# Side-chain swaps in an antibody against a Streptomyces DUF937 protein

The target is a DUF937 domain-containing protein from Streptomyces: MGDDALRDDVLEELGEDRIQELAGELGTDSEGARQVVAATVSALPADFGERPGGGLMSGVLARISAPVAESVAARTGIPVATVSRALELLLPVIATTLAKRRKG

The starting antibody Fv, numbered sequentially along each chain: VH: QITLKESGPTLVKPTQTLTLTCTFSGFSLSSDSGVVSWIRQPPGKALEWLASIYGRDIKFYNPSLKSRLTVTKDTSKNQVVLTMTNMDPVDTATYYCARYERFTLAYWGQGTLVTVSS VL: DIQMTQSPSSLSTSVGDRVTITCRASQDIRNYLAWYQQKPGKAPKLLIYDSSTLFSGVASRFSGSGSGTDFTFTISSLQPEDVATYFCQQYINYPWTFGQGTKLEIK

Here is the predicted structure of the unmutated complex.
Amino acid sequence: MGDDALRDDVLEELGEDRIQELAGELGTDSEGARQVVAATVSALPADFGERPGGGLMSGVLARISAPVAESVAARTGIPVATVSRALELLLPVIATTLAKRRKG
Amino acid sequence: QITLKESGPTLVKPTQTLTLTCTFSGFSLSSDSGVVSWIRQPPGKALEWLASIYGRDIKFYNPSLKSRLTVTKDTSKNQVVLTMTNMDPVDTATYYCARYERFTLAYWGQGTLVTVSS
Amino acid sequence: DIQMTQSPSSLSTSVGDRVTITCRASQDIRNYLAWYQQKPGKAPKLLIYDSSTLFSGVASRFSGSGSGTDFTFTISSLQPEDVATYFCQQYINYPWTFGQGTKLEIK
């Protein structure tokens, strides 16, 4: 959850182009986007990516994204609607990153 | 114990650049992750959010004013600075800095009136 | 942008009276709404956040209710020190937007 290595792996999986896209969704720059990724990784429930089925369906992402968005908004002061838009990009990438680490 | 104080010029000519400084007391920007915002209020009109800064350098701007605004944080001086270019008489307003405290804008400075005229 | 509209724009009433001010959002803001008091020449003071939660140190005669698009602010018994302008703010999304205010006076 507060794993600096997970944050770094998520940033690598995103790549610069998608970090720029995230920055645009947030209304900030690349460094601001990286800080939101860190806040999101810290806000994840401990069992994220360990659920039966292995992958994330859109219904599961929607159920998880609201409490994560509220936690990130509370930590950062970034409005919850702005955070929610960013999570549609971030949560699948984090799930992919976690799946890759388990298959290592 | 947390206080904020705006400082800067009170009279600006059209086309000039406005620079306002928000100085914090009872609180250190270097250890704080809360949002600091700039809001203005034209005489007799609604408040208008201008910009916010969070953490080390996460910046947000009102889209209608984004090309004219820059917000920065100087943690060594415990200050947040707003720069607004190409000032116009319609920008005459009281300018406030305020700090988000998990709920919304809980701490406000006293405000500084900036008049833009020839 | 989310437009916030208050009603009435001004109100004149007597000490001890119940005061009601309304705020309408142009789209669903859930409960992400705050109410502020602003006295002449002073900065706004937060009274209520999350639509109905009283901020620390605020008198219990102030209250708020509502969710979605329609919100109400109430002073149960007006006191002389409550002469001020009151306004709402949504904080669900950027840009943060404020109501135009309701100027409250005593007859």

Every structure and binding effect here is computed rather than measured.

## Heavy-chain p.Val35Tyr

Q: Heavy-chain Val35, in CDR-H1, rests against Gly77 in a target loop. Is a tyrosine mutant predicted to bind more tightly or more loosely than the starting design, our current lead?

A: Far more loosely, so valine stays. The mutant has no reliable pose, but a broad, rigid ring may fit poorly so close to the target's backbone.

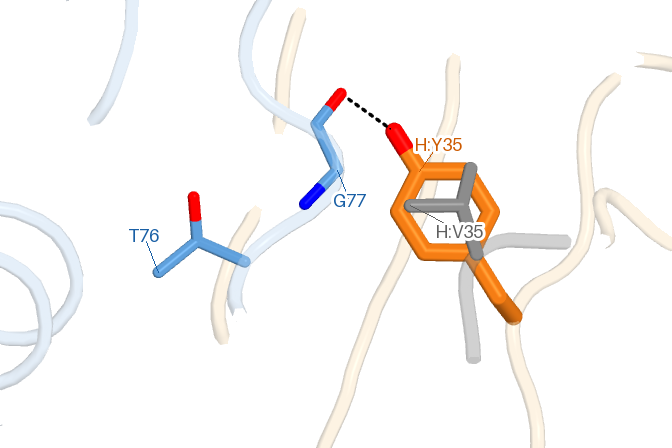
Heavy-chain p.Val35Tyr near target Thr76 and Gly77, with the old side chain gray, the new one orange and target residues blue. In every panel, a dashed line is a polar contact in that particular model; a bond that most other predictions lack is treated as absent in the text.

## Light-chain p.Tyr32Trp

Q: Light-chain Tyr32, in CDR-L1, lies against target Val80. Would tryptophan be expected to raise or lower binding?

A: Lower it, most likely, and by a lot. We keep tyrosine. Its replacement cannot be placed with confidence, though the larger indole could crowd the helix that carries target Val80.

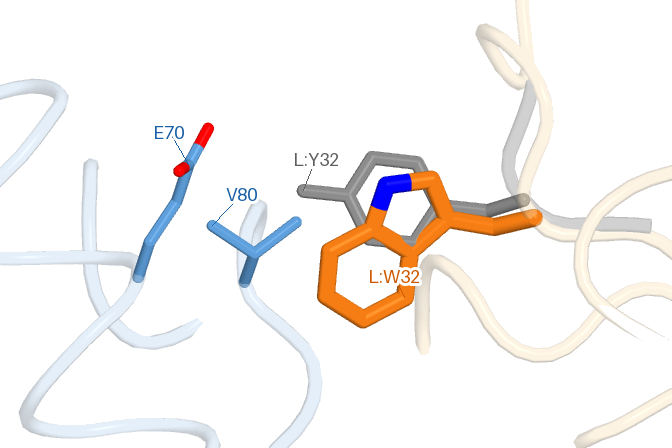
Light-chain p.Tyr32Trp with target Glu70 and Val80.

## Heavy-chain p.Asp57Thr

Q: Heavy-chain Asp57, in CDR-H2, only grazes target Asp29 and Gln35. Would threonine hurt binding?

A: Yes, it is predicted to hurt, and aspartate remains. Such faint contacts do not explain the loss.

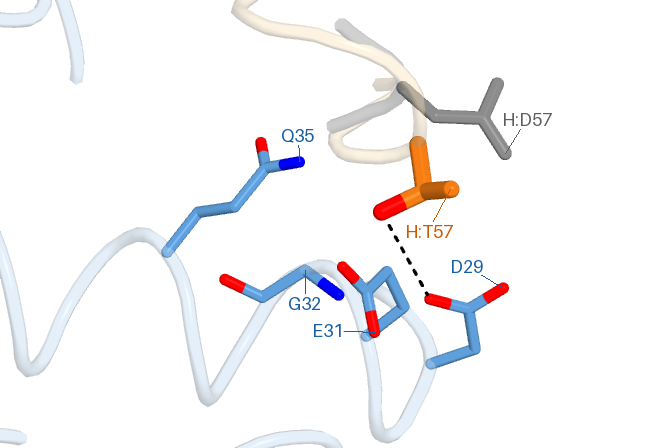
Heavy-chain p.Asp57Thr beside target Asp29, Gly32 and Gln35.

## Heavy-chain p.Phe60Tyr

Q: Heavy-chain Phe60, in CDR-H2, nestles among target Leu26, Thr28 and Ile78. Should we expect tighter or looser binding with tyrosine?

A: Much looser, by prediction, so the swap is dropped. Tyrosine adds only a hydroxyl. Its placement is uncertain, but this largely nonpolar patch may offer it neither room nor a hydrogen-bond partner.

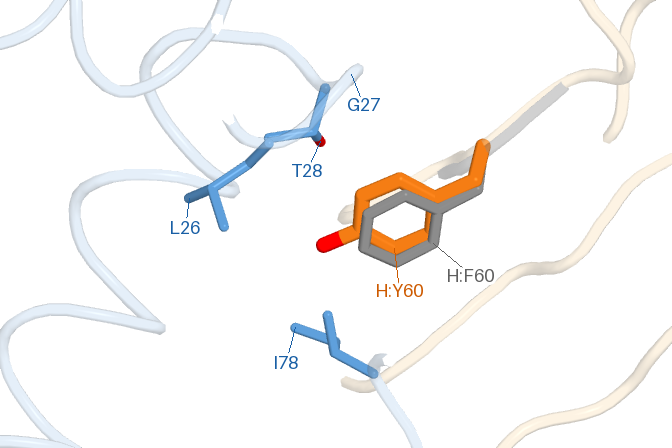
Heavy-chain p.Phe60Tyr overlaid on the current lead's pose, with target Leu26, Thr28 and Ile78.

## Heavy-chain p.Tyr54Phe

Q: Heavy-chain Tyr54, in CDR-H2, leans on target Thr76. Would removing its hydroxyl raise or lower predicted binding?

A: Lower it sharply, and the current lead stands. The hydroxyl seems to matter when this position holds a ring, yet it has no modelled hydrogen bond to the target, so the reason stays open.

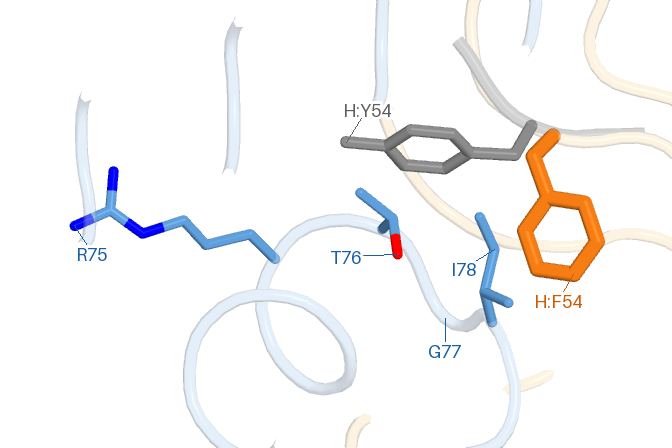
Heavy-chain p.Tyr54Phe alongside target Arg75 through Ile78.

## Light-chain p.Tyr94Thr

Q: Light-chain Tyr94, in CDR-L3, sits against Pro79 in the target's loop. Would threonine hurt the antibody's hold?

A: Yes, it is predicted to hurt badly, so tyrosine stays. Aromatic faces pair well with proline rings, and threonine probably cannot supply that surface, although it retains a hydroxyl.

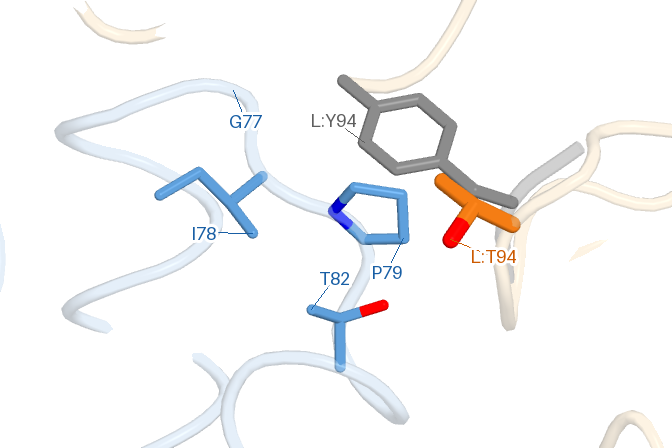
Light-chain p.Tyr94Thr with target Pro79 and Thr82.

## Heavy-chain p.Tyr100Ala

Q: Heavy-chain Tyr100, in CDR-H3, covers target Gly77. Does the alanine mutant come out tighter or looser than the current lead?

A: Looser in the prediction, and we set it aside. Glycine leaves its backbone accessible to a flat ring, and alanine's methyl group is presumably too small to provide the same cover.

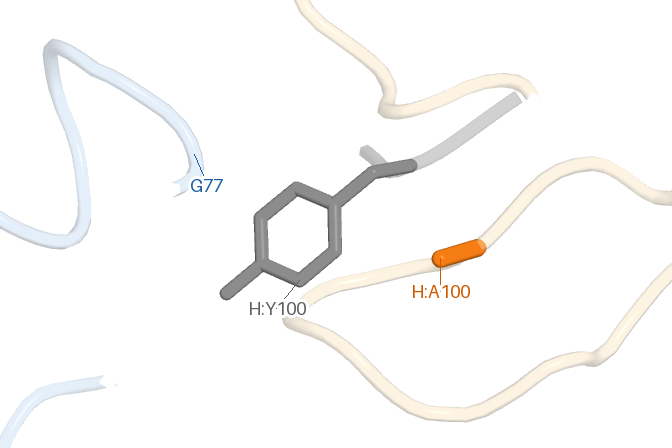
Heavy-chain p.Tyr100Ala next to target Gly77.

## Light-chain p.Tyr94Ile

Q: Suppose isoleucine replaces light-chain Tyr94 against target Pro79. Would that be expected to raise or lower binding?

A: Lower it, most likely by a wide margin, so the current lead is unchanged. No dependable pose emerges, but the result suggests that hydrophobicity alone cannot substitute for tyrosine's shape and reach.

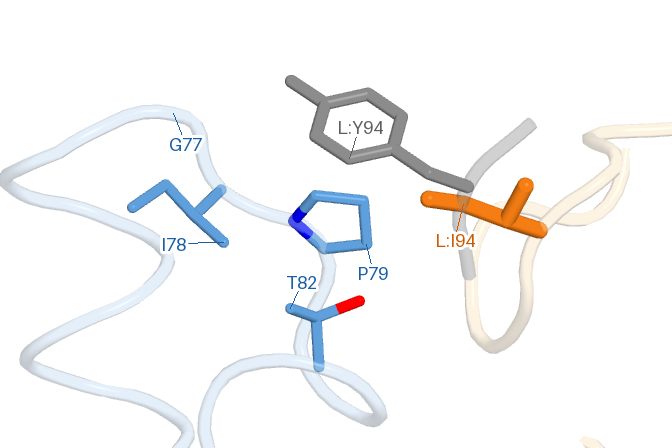
Light-chain p.Tyr94Ile near target Ile78, Pro79 and Thr82.

## Heavy-chain p.Tyr54Arg/p.Arg102His

Q: Heavy-chain Tyr54 contacts target Thr76, while heavy-chain Arg102, in CDR-H3, just brushes target Ala74. Would swapping them for arginine and histidine, respectively, hurt?

A: Yes, the pair is predicted to hurt, and neither is kept. Lost packing on target Thr76 could contribute, but we cannot divide the blame between swaps made together.

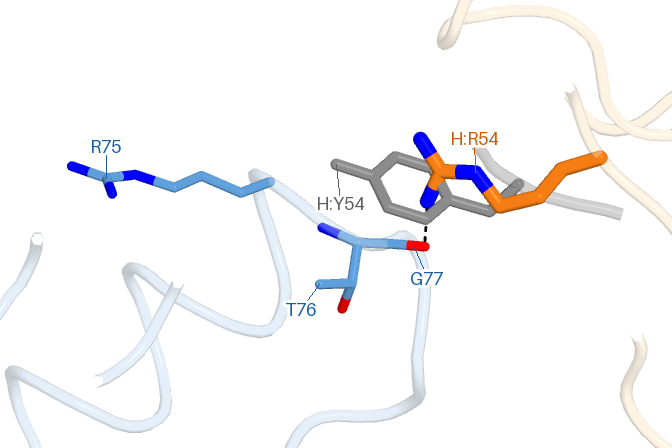
Heavy-chain p.Tyr54Arg with target Arg75, Thr76 and Gly77.

## Light-chain p.Tyr94Gln

Q: Now glutamine takes the place of light-chain Tyr94, the ring on target Pro79. Is predicted binding tighter or looser?

A: Far looser, and tyrosine again remains. Small polar, branched nonpolar and longer polar side chains all fare poorly here, which points to the missing aromatic ring as the likely common cause.

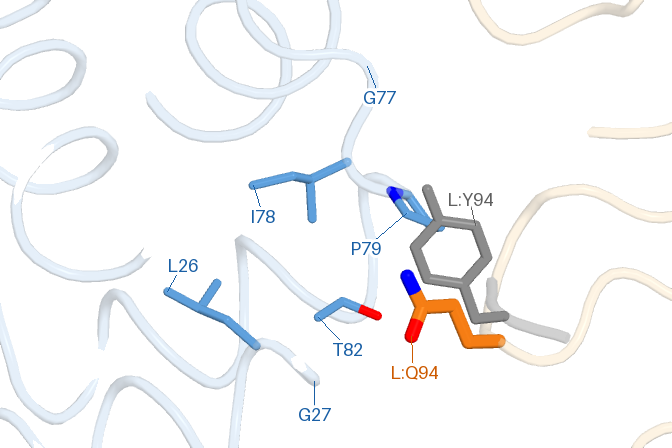
Light-chain p.Tyr94Gln among target Leu26, Gly27, Pro79 and Thr82.

## Light-chain p.Asn93Tyr

Q: Light-chain Asn93, in CDR-L3, touches target Ala81 and hydrogen-bonds to target Thr82. Would tyrosine be expected to raise or lower binding?

A: Lower it, most likely, so we retain asparagine. The new contacts are uncertain. A compact amide plausibly suits the start of this target helix, whereas tyrosine would hold its polar group too far out.

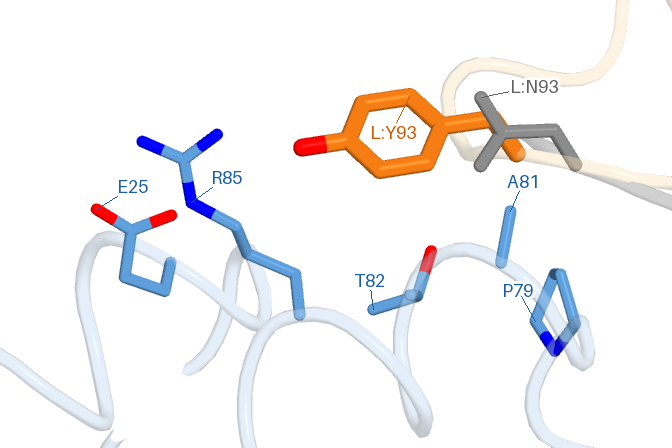
Light-chain p.Asn93Tyr beside target Ala81, Thr82 and Arg85.

## Light-chain p.Ile92Phe

Q: Light-chain Ile92, in CDR-L3, makes backbone-to-backbone hydrogen bonds with target Val80 and Ala81, and presses against that valine. Would phenylalanine hurt?

A: No, it is predicted to help, and this mutant becomes the current lead. Phenylalanine preserves the backbone bonds and extends the packing to target Ala81. Broader nonpolar contact may account for the gain.

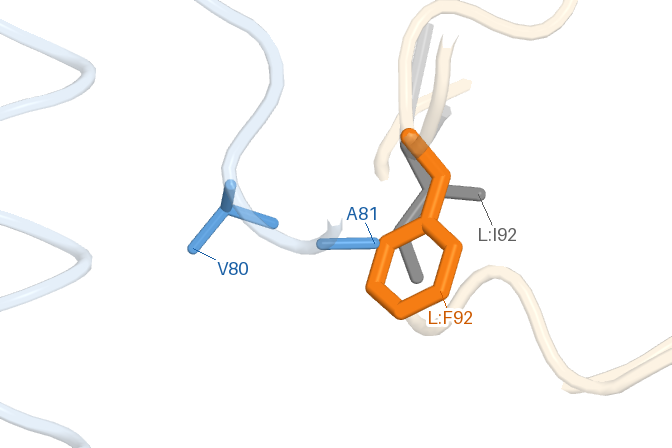
Light-chain p.Ile92Phe with target Val80 and Ala81.

## Heavy-chain p.Val35Arg/light-chain p.Phe92Ile

Q: In the current lead, heavy-chain Val35 skims target Thr76, and light-chain Phe92 covers target Val80 and Ala81 while bonding to their backbone. With arginine and isoleucine in their respective places, is binding tighter or looser?

A: Looser, the prediction says, so neither swap carries forward. There is no trustworthy pose. Undoing the previous gain may explain the drop, and this comparison cannot tell us what arginine does alone.

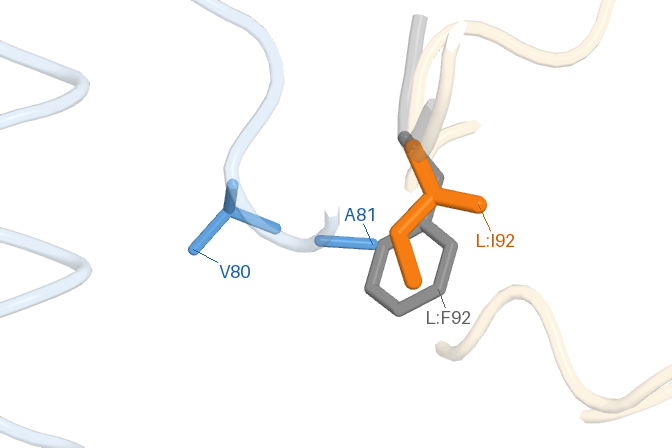
Light-chain p.Phe92Ile near target Val80 and Ala81.

## Heavy-chain p.Val35Arg/p.Tyr54Leu

Q: Heavy-chain Val35 scarcely reaches target Thr76, while heavy-chain Tyr54 now lies against target Thr76 and Ile78. Would arginine at 35 with leucine at 54 raise or lower predicted binding?

A: Raise it, and both swaps enter the current lead. The arginine hydrogen-bonds to the backbone of target Arg75 and rests on target Gly77. The leucine only brushes target Thr76 through Ile78, and heavy-chain Tyr100 gains a hydrogen bond to the backbone of target Gly77.

A target helix ends here, and such ends expose carbonyls that suit arginine's hydrogen-bond donors. The smaller leucine may give arginine room to reach them, but the credit belongs to the pair.

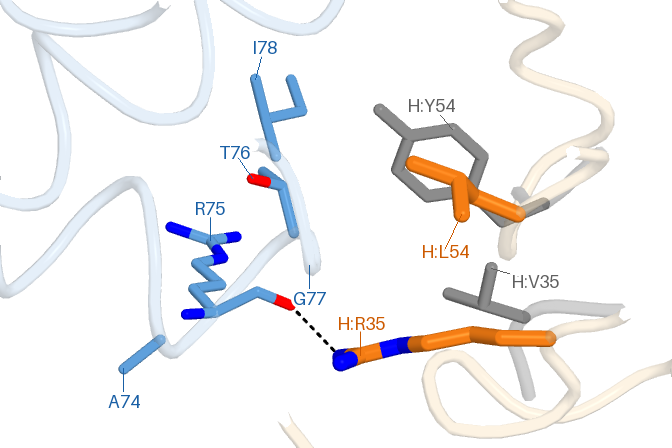
Heavy-chain p.Val35Arg/p.Tyr54Leu alongside target Ala74 through Ile78.

## Light-chain p.Phe92Ile

Q: Light-chain Phe92 still covers target Val80 and Ala81, but now bonds only to the alanine's backbone. Would returning to isoleucine hurt?

A: No, it should help, according to the prediction, and isoleucine joins the current lead. The backbone bond to target Val80 returns, and light-chain Tyr32 gains a hydrogen bond to target Glu70. The preference has reversed, perhaps because the altered heavy chain seats the antibody a little differently.

This mutant differs from the rejected heavy-chain p.Val35Arg/light-chain p.Phe92Ile mutant only at heavy-chain 54. With that arginine present, then, the predictions favor leucine over tyrosine.

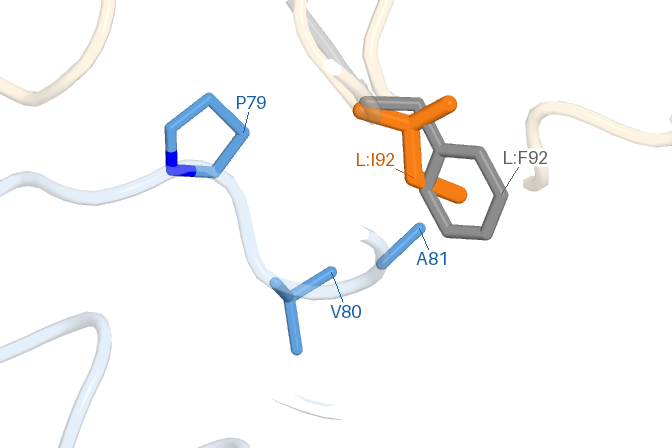
Light-chain p.Phe92Ile with target Pro79, Val80 and Ala81.

## Heavy-chain p.Ile58Leu

Q: Heavy-chain Ile58, in CDR-H2, meets Gln35 on a target helix. Does its isomer leucine give tighter or looser predicted binding?

A: Tighter, making this the current lead. Leucine fits against target Gly32, Gln35 and Ile78. Meanwhile, heavy-chain Leu54 settles onto target Gly77, and heavy-chain Arg56 loses its packing against target Gln35. Moving the branch one carbon outward probably lets the side chain bridge the helix and the neighboring loop.

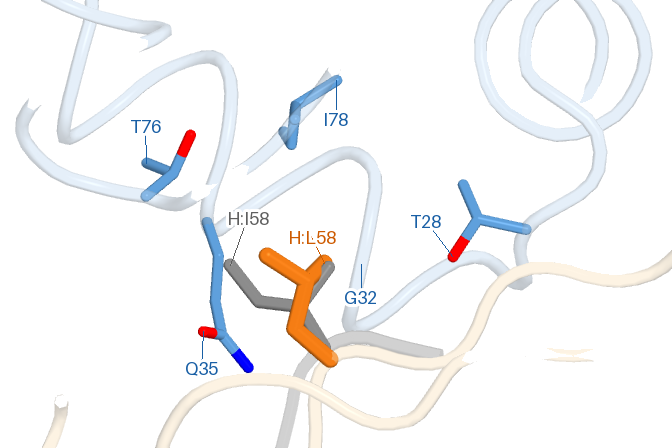
Heavy-chain p.Ile58Leu among target Gly32, Gln35 and Ile78.

## Light-chain p.Ile92Val

Q: Light-chain Ile92 leans on target Val80 and bonds to the target backbone there and at Ala81. Would valine be expected to raise or lower binding?

A: Neither; predicted binding is about the same, and isoleucine stays. Valine gives up the packing but keeps the backbone bonds, suggesting that those matter more here than the extra carbon.

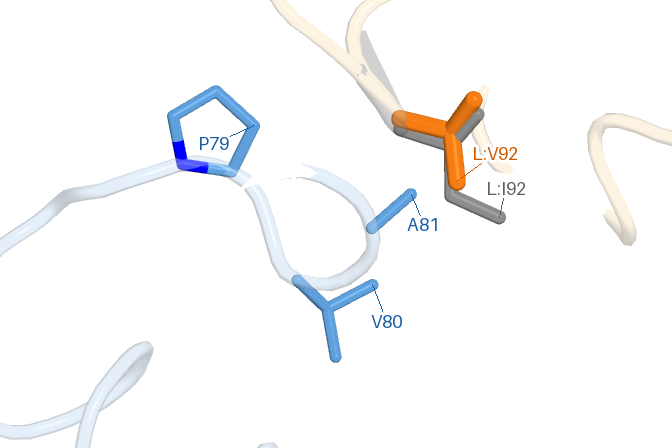
Light-chain p.Ile92Val beside target Pro79, Val80 and Ala81.

## Heavy-chain p.Leu58Asp

Q: Heavy-chain Leu58 spans target Gly32, Gln35 and Ile78. Would aspartate hurt how the antibody sticks?

A: Yes, it is predicted to hurt severely, so leucine is kept. The mutant cannot be positioned reliably. Aspartate branches as leucine does, but would probably bury a charge against a surface that cannot compensate for the water it sheds.

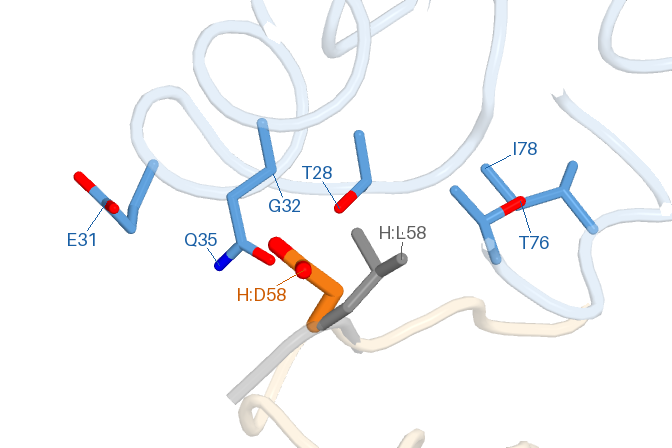
Heavy-chain p.Leu58Asp overlaid on the current lead's pose, with target Gly32, Gln35 and Ile78.

## What this target wants from a binder

The best design overall carries heavy-chain p.Val35Arg/p.Tyr54Leu/p.Ile58Leu and the starting light chain. Its interface is modelled with confidence, and it is predicted to bind far better than the start.

Its sequence: VH: QITLKESGPTLVKPTQTLTLTCTFSGFSLSSDSGRVSWIRQPPGKALEWLASILGRDLKFYNPSLKSRLTVTKDTSKNQVVLTMTNMDPVDTATYYCARYERFTLAYWGQGTLVTVSS VL: DIQMTQSPSSLSTSVGDRVTITCRASQDIRNYLAWYQQKPGKAPKLLIYDSSTLFSGVASRFSGSGSGTDFTFTISSLQPEDVATYFCQQYINYPWTFGQGTKLEIK

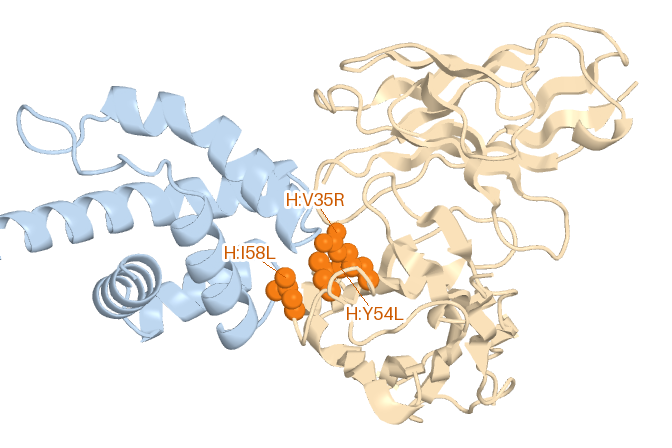
The whole final complex, with the target pale blue, the antibody pale orange and side chains that differ from the start as orange spheres.

The predictions favor a binder that surrounds the target's Gly77 to Pro79 loop and the helix ends on either side. On the heavy chain, that means Arg35 paired with Leu54, along with Tyr100, so that hydrogen bonds reach the target backbone at Arg75 and Gly77. Nonpolar heavy-chain Leu58 and Phe60 close around target Ile78.

On the light chain, they favor aromatic Tyr94 on target Pro79, compact polar Asn93 bonding to target Thr82 and Arg85, and Tyr32 between target Glu70 and Val80. Light-chain 92 appears to need a residue that preserves its backbone bonds, with isoleucine or valine serving in the final setting. Light-chain Arg30 forms a salt bridge to target Glu70 and light-chain Trp96 contacts target Pro79, though no swap tests either.

The predictions disfavor aspartate at heavy-chain 58, an added hydroxyl at heavy-chain 60, bulkier rings at light-chain 32 and 93, and ring loss at light-chain 94 or heavy-chain 100. In the starting background, they also disfavor heavy-chain Tyr35, Phe54 and Thr57. Because a preference can reverse after changes elsewhere, each swap is best judged in the design that will carry it.